Student: The target is elongation factor Tu from Streptosporangiaceae, possibly a single domain of it: MAANVKVRALITLLPPEEGGLPRPLPSRTRSLVVRGRHREGHEMHSRPFSAAISTDDEQPLSPGDRDHVVTIVLHDAEALHYLRPGEDFQLWCGHEVGSGVVSRRVLV

The starting design is a 91-residue minibinder: AEEERLRRLAETLLATLKIDLAKIAAGKKRGVKNLATLFSKKQVSDAKAAYAEINDKVVASEEHFSDSFMDLFGKLAFHYVEFHENVVKHQ

The two are predicted to dock like this:
Amino acid sequence: MAANVKVRALITLLPPEEGGLPRPLPSRTRSLVVRGRHREGHEMHSRPFSAAISTDDEQPLSPGDRDHVVTIVLHDAEALHYLRPGEDFQLWCGHEVGSGVVSRRVLV
Amino acid sequence: AEEERLRRLAETLLATLKIDLAKIAAGKKRGVKNLATLFSKKQVSDAKAAYAEINDKVVASEEHFSDSFMDLFGKLAFHYVEFHENVVKHQ
Repeated sequence: MAANVKVRALITLLPPEEGGLPRPLPSRTRSLVVRGRHREGHEMHSRPFSAAISTDDEQPLSPGDRDHVVTIVLHDAEALHYLRPGEDFQLWCGHEVGSGVVSRRVLV
Repeated sequence: AEEERLRRLAETLLATLKIDLAKIAAGKKRGVKNLATLFSKKQVSDAKAAYAEINDKVVASEEHFSDSFMDLFGKLAFHYVEFHENVVKHQ
């Protein structure tokens, strides 16, 4: 792939009863879309990104997880503008299933 | 068998969504307030159903799909999220 953006993040997944995933995803998954935000002037823009997400502890991504440490790989250089250190993002799988915050440490 | 069927469904939906997103972009340029009015209820319902089937199969057992299929799914998901946010939510 021509360009990769890698970020470390803490993610939280909604429980199934609140609309989250019905079952865990594997520790390395491509099933989630990351929707980032980017401010331009007075407007907030959001943009989805296809993502490969892997857990640092190699455990599954489970509904109800709180602050699960992950590495996110995105094959779109524009992701640098939307997934900046400390920024929130949405996790989407047919609908919103969770959220996250980009770590202030950059992974290379 | 199953992957090939879903691939054809995904390719058809992706092609449709690319056209749909072009209509959305044109509507935004013309100042259309409710972009959902650019699409019939049937168009929206068909897209939702096709995407849901593909998404549900991927989520259930993504490790059973090839890398090439998962690449296609990523493109599909990217386009569908935009269609959902501009159209599906507002119908």

Where do they meet?

Tutor: The site includes the target's strand residues V33, R35, P48 and W92, with loop residues such as R23, T29, R30, S31 and S50. The binder presents helix 2, helix 3 and the loop between them. Every structure and binding outcome here is a computer prediction, not a measurement.

Student: What does V59I+E62K do to the starting design?

Tutor: That candidate is predicted to bind more weakly. In the starting binder, V59 on helix 2 only grazes the target, while loop residue E62 hydrogen-bonds to the target's T29, S31 and R30 backbone. Lysine probably cannot replace those bonds, but the candidate has no reliable structure, and neither change is isolated.

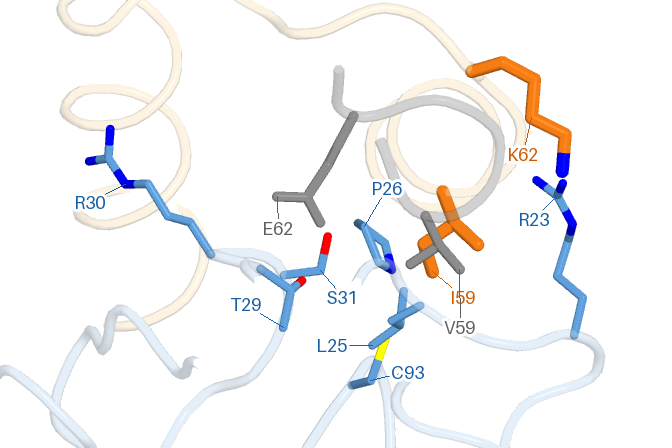
V59I+E62K is overlaid on the earlier pose near target R23, T29, R30 and S31, with old side chains gray, new ones orange and target residues blue. Each close-up shows one of several predicted models, with close polar atoms joined by dashes; the description keeps to bonds found in a majority of the models.

Student: What about E62T+Y80I?

Tutor: The calculation disfavors it, and its placement is uncertain. Threonine may be too short to reach E62's partners, while isoleucine removes a helix 3 ring that rests against the target's W92. Either loss could matter.

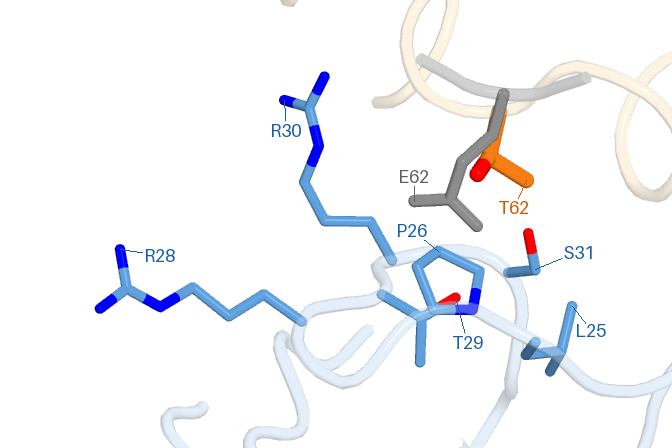
E62T is shown with target T29, R30 and S31.

Student: And S61Q+D71Q?

Tutor: Predicted binding is weaker. The binder's loop residue S61 has no stable partner, but D71 on helix 3 forms a salt bridge with the target's R30. Losing that charge is a plausible cause, though no dependable pose confirms it.

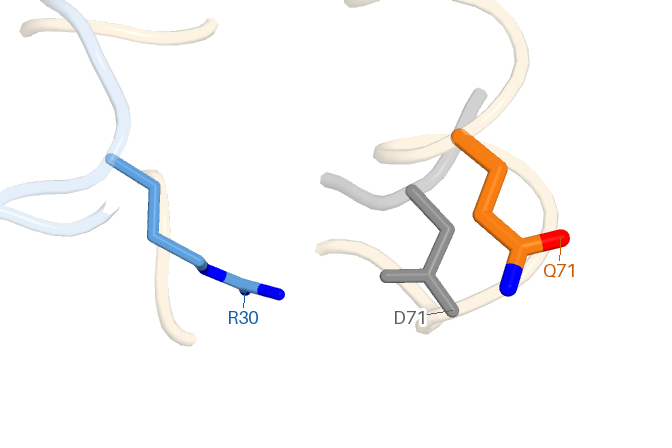
D71Q is shown beside target R30.

Student: How does M70E+E85W fare?

Tutor: It is disfavored, with no clear binding arrangement. On the original helix 3, M70 lies against the target's R30, and E85 pairs with its R35. The changes remove a flexible nonpolar chain and a salt-bridging acid, and their effects cannot be separated.

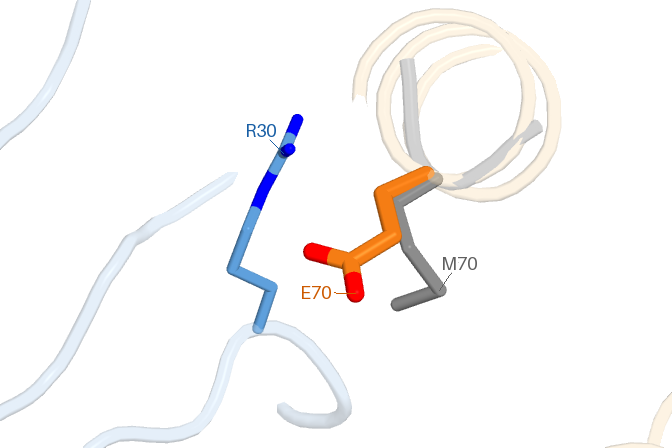
M70E is overlaid on the earlier pose beside target R30.

Student: What happens with A60Q+G74A?

Tutor: Predicted binding is about the same. Binder position 60, on helix 2, loses its backbone hydrogen bond to the target's R23, and the binder's Y51 leaves the target's W92. On helix 3, A74 keeps glycine's backbone bond to target S50. Neither change is kept.

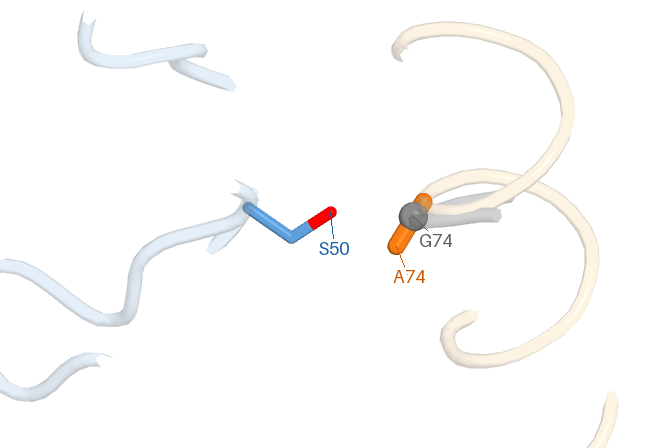
G74A is shown beside target S50.

Student: And A60E alone?

Tutor: The prediction is essentially unchanged. The same R23 bond and Y51 contact disappear, suggesting that neither is essential here. Despite its opposite charge, glutamate only brushes the target's R23.

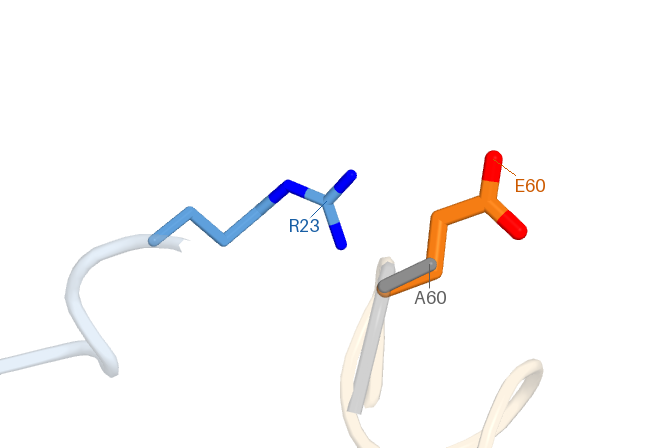
A60E is shown beside target R23.

Student: What does D71E+A77V give?

Tutor: It is predicted to bind more weakly and cannot be placed reliably. Glutamate keeps D71's charge, but its extra length may suit the bridge to target R30 poorly. On helix 3, A77 sits just within reach of target V33, where branched valine might crowd the fit.

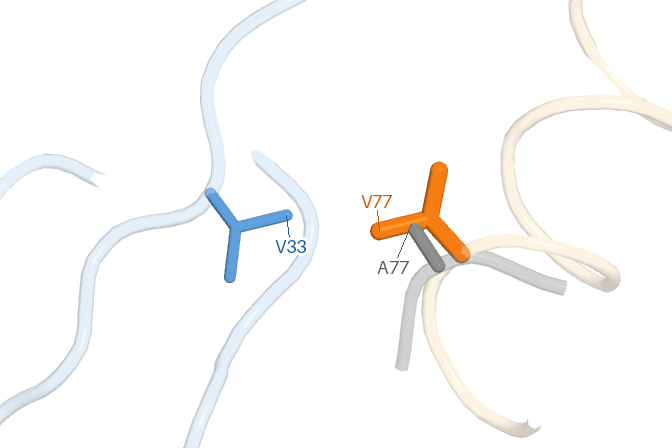
A77V is shown beside target V33.

Student: How about E62Y+E85K?

Tutor: The calculation disfavors it, so the starting design remains the current lead. No trustworthy pose emerges, but tyrosine probably disrupts E62's hydrogen bonds, and lysine puts a positive charge where E85 pairs with the target's positive R35.

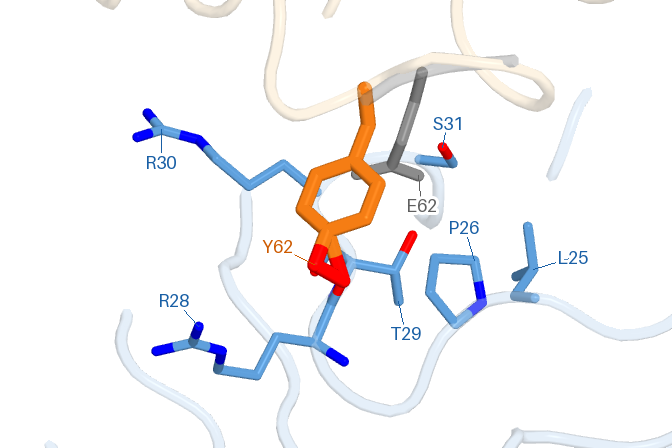
E62Y is shown with target T29, R30 and S31.

Student: What about V81N+E82L?

Tutor: This candidate is predicted to bind far more tightly and becomes the current lead. On helix 3, N81 gives up valine's contact with target V33, stays against P48 and W92, and adds a hydrogen bond to R35. L82 settles against P48, which glutamate only skims. Elsewhere, the binder's N55 bonds to the backbone of target C93, and its V59 and F73 meet target P22 and S31 respectively, although E85's salt bridge is lost. A polar partner for arginine and a nonpolar cover for proline both make sense, but neither can take sole credit.

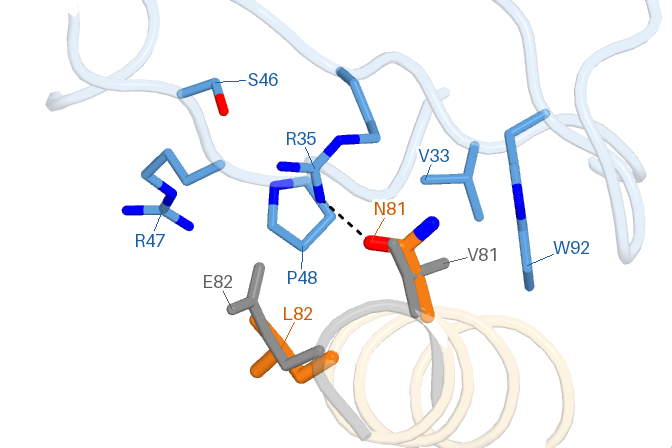
V81N+E82L is shown with target V33, R35, P48 and W92.

Student: What does A77L+N81M do to that lead?

Tutor: It is strongly disfavored. L77 reaches the target's S31, L32, V33 and W92, M81 contacts V33, and the binder's E85 regains its salt bridge. However, the hydrogen bonds to target R35 and S50 vanish, Y51 leaves target W92, and the binder's K89 approaches the like-charged R35. The added bulk may displace the helix, so more contact need not mean a better fit.

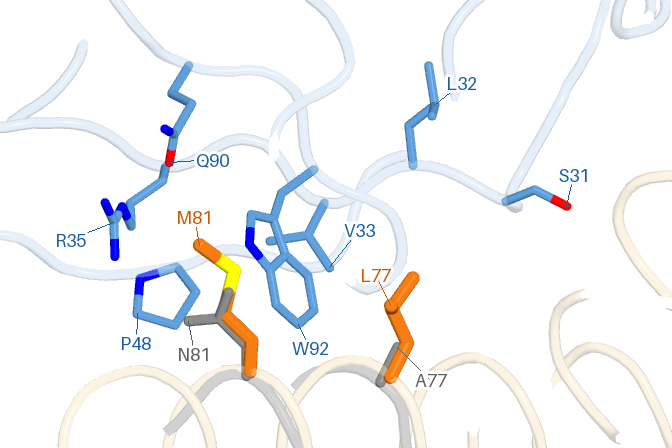
A77L+N81M is shown with target S31, V33, R35 and W92.

Student: And Y80L+H84D?

Tutor: Binding is predicted to be much weaker. In the current lead, both helix 3 rings lean on the target's W92. L80 still touches it, but D84 has no lasting contact, and the binder's Y51 shifts from W92 to target G94. That tryptophan seems to prefer broad rings to a leucine and a short acid.

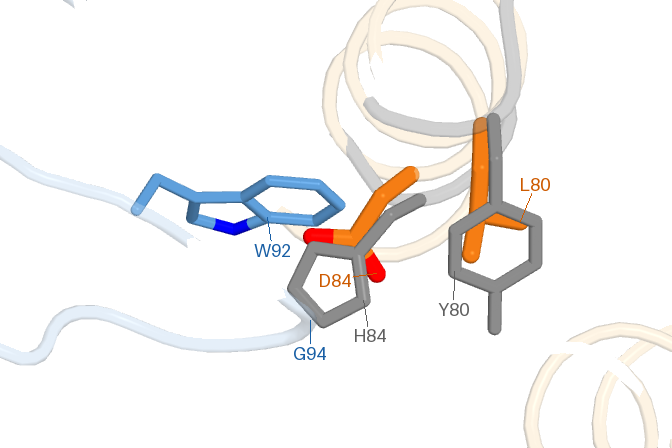
Y80L+H84D is shown with target W92 and G94.

Student: How does A77S+E85L compare?

Tutor: It comes out about level and is not kept. Like alanine, S77 hardly engages the target. L85 extends beyond target R35 to S46, R47 and P48, and the binder's M70 and H84 gain hydrogen bonds. Meanwhile, its Y51 and V59 lose contacts and its D67 loses a salt bridge to target R30, so gains and losses may cancel.

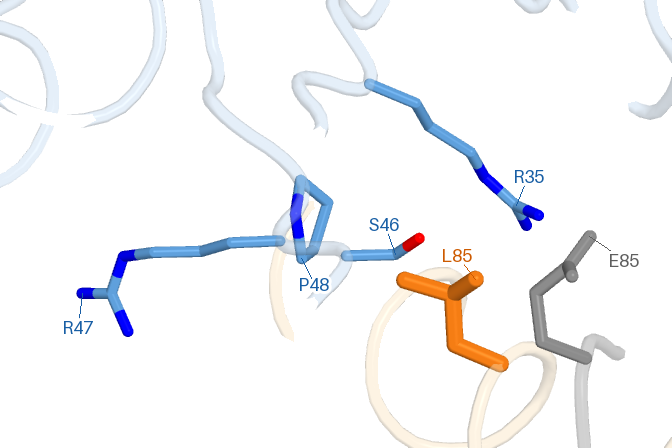
E85L is shown with target R35, S46, R47 and P48.

Student: What about V58I+E63I?

Tutor: The calculation disfavors it heavily and gives no reliable pose. The binder's V58, on helix 2, only grazes target S31, as its loop residue E63 does R23 and P26. Such light contacts do not explain so large a drop.

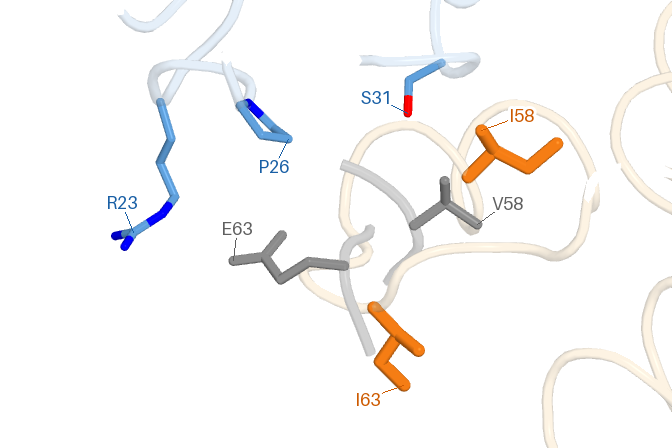
V58I+E63I is shown with target R23, P26 and S31.

Student: And N55Y?

Tutor: It is predicted to bind far more weakly. Tyrosine on helix 2 still lies against the target's C93 but loses asparagine's hydrogen bond to its backbone. Although the binder's V59 gains contact with target L25, this single change suggests that position 55 needs a compact polar group.

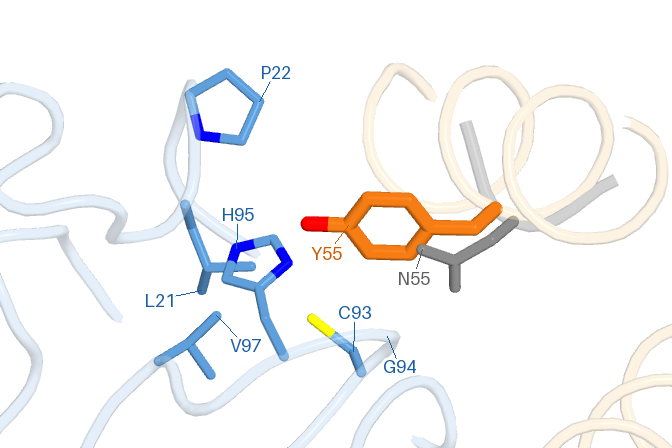
N55Y is shown with target P22, C93 and G94.

Student: What does G74A do by itself?

Tutor: It is favored and joins the current lead. The backbone bond to target S50 persists, and no new contact explains the gain. Alanine may steady helix 3, since it favors helices more than glycine does. Its earlier pairing with A60Q is neutral, so any such benefit seems to depend on the surrounding sequence.

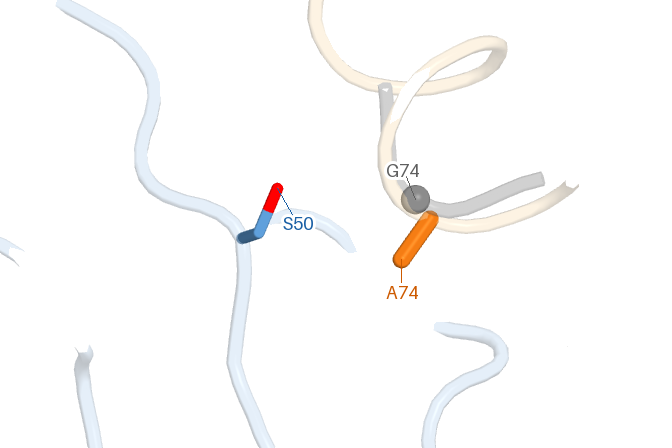
G74A is shown with target S50.

Student: How does E63L+F78V fare?

Tutor: It is predicted to bind more tightly, and both changes carry forward. L63 rests against the target's P26, which glutamate merely brushes. On helix 3, V78 keeps phenylalanine's contact with target P48 and adds F49 and S50, while the binder's V59 slips off target P22. Closer nonpolar fit at either site could explain the gain. Since the candidate with E63I fares badly, nonpolar character at 63 is no guarantee.

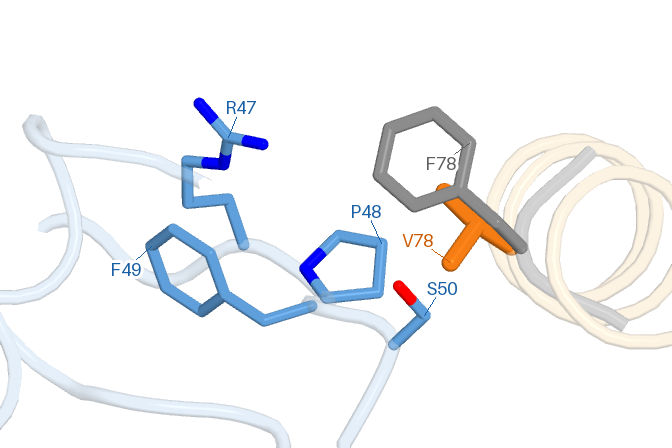
F78V is shown with target P48, F49 and S50.

Student: What about V59F+A77S?

Tutor: The calculation disfavors it. F59 turns valine's glancing contacts into firm ones across the target's L21, P22, R23 and L25, but the binder's E62 loses contact with target P26. S77 remains marginal. The large ring may disturb the neighboring loop, though serine could also contribute.

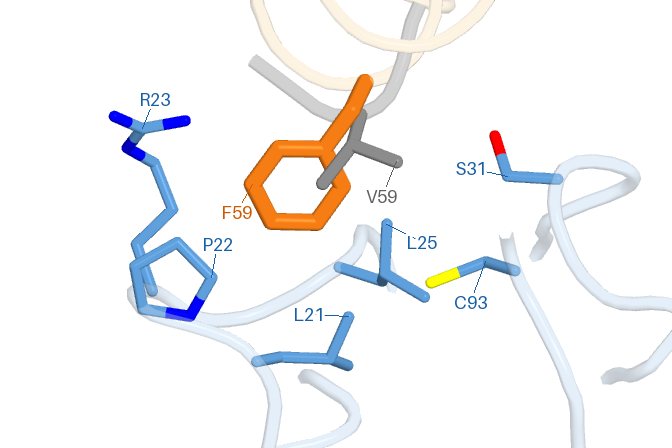
V59F is shown with target L21, P22, R23 and L25.

Student: And I19E+N81H?

Tutor: Weaker binding is predicted. H81 keeps the hydrogen bond to target R35 but no longer nestles against it. The binder's Y51 leaves target W92, while E85's salt bridge returns. Position 19, on helix 1, has no consistent target contact either way, so any cost there may involve the binder's own fold.

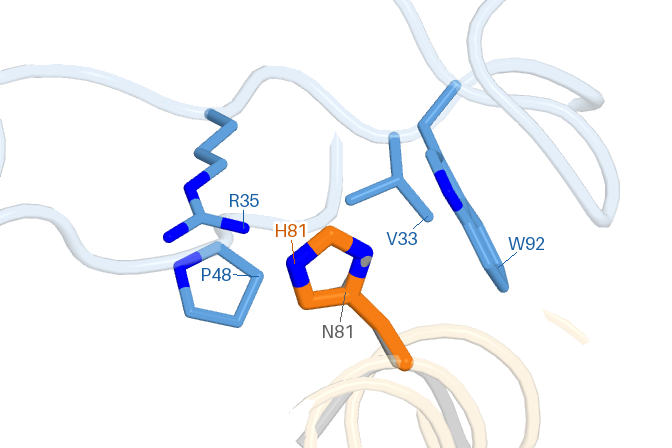
N81H is shown with target V33, R35, P48 and W92.

Student: What does Y51W do?

Tutor: Predicted binding holds roughly steady, so the current lead stands. The larger ring on helix 2 keeps contact with target W92 and adds G94, and the binder's F73 meets target S31, without evident benefit.

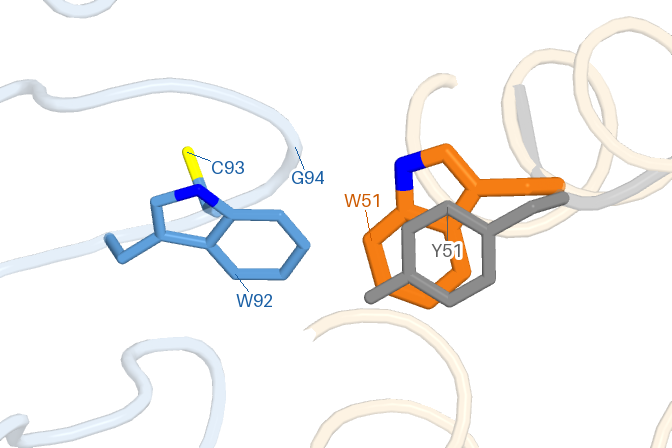
Y51W is shown with target W92, C93 and G94.

Student: Which design is best overall?

Tutor: It is the current lead, predicted to bind far more tightly than the start: AEEERLRRLAETLLATLKIDLAKIAAGKKRGVKNLATLFSKKQVSDAKAAYAEINDKVVASELHFSDSFMDLFAKLAVHYNLFHENVVKHQ

It carries E63L+G74A+F78V+V81N+E82L.

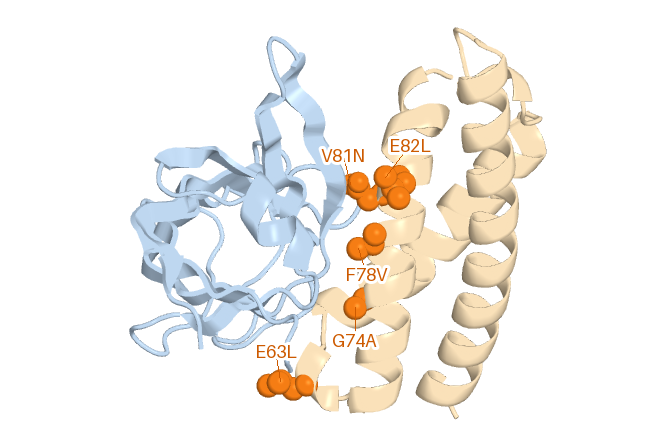
The whole final complex shows the target in pale blue and the binder in pale orange, with side chains that differ from the start as orange spheres.

Student: So what does this target want from a binder?

Tutor: The predictions favor well-placed polar groups amid modest nonpolar side chains. Single changes support asparagine at binder position 55, bonding to the target's C93 backbone, and alanine at 74. Paired changes suggest keeping E62 for the target's T29, R30 and S31, M70 and D71 for its R30, N81 for its R35, and the rings of Y80 and H84 for its W92. They also favor L63 against target P26, and V78 and L82 around target P48.

Binder positions 51, 60 and 85 appear to tolerate some substitution. The calculation disfavors candidates that replace the acids at 62 or 71, strip the rings from around target W92, or add bulk at 55, 59, 77 or 81, even when that bulk creates new contacts.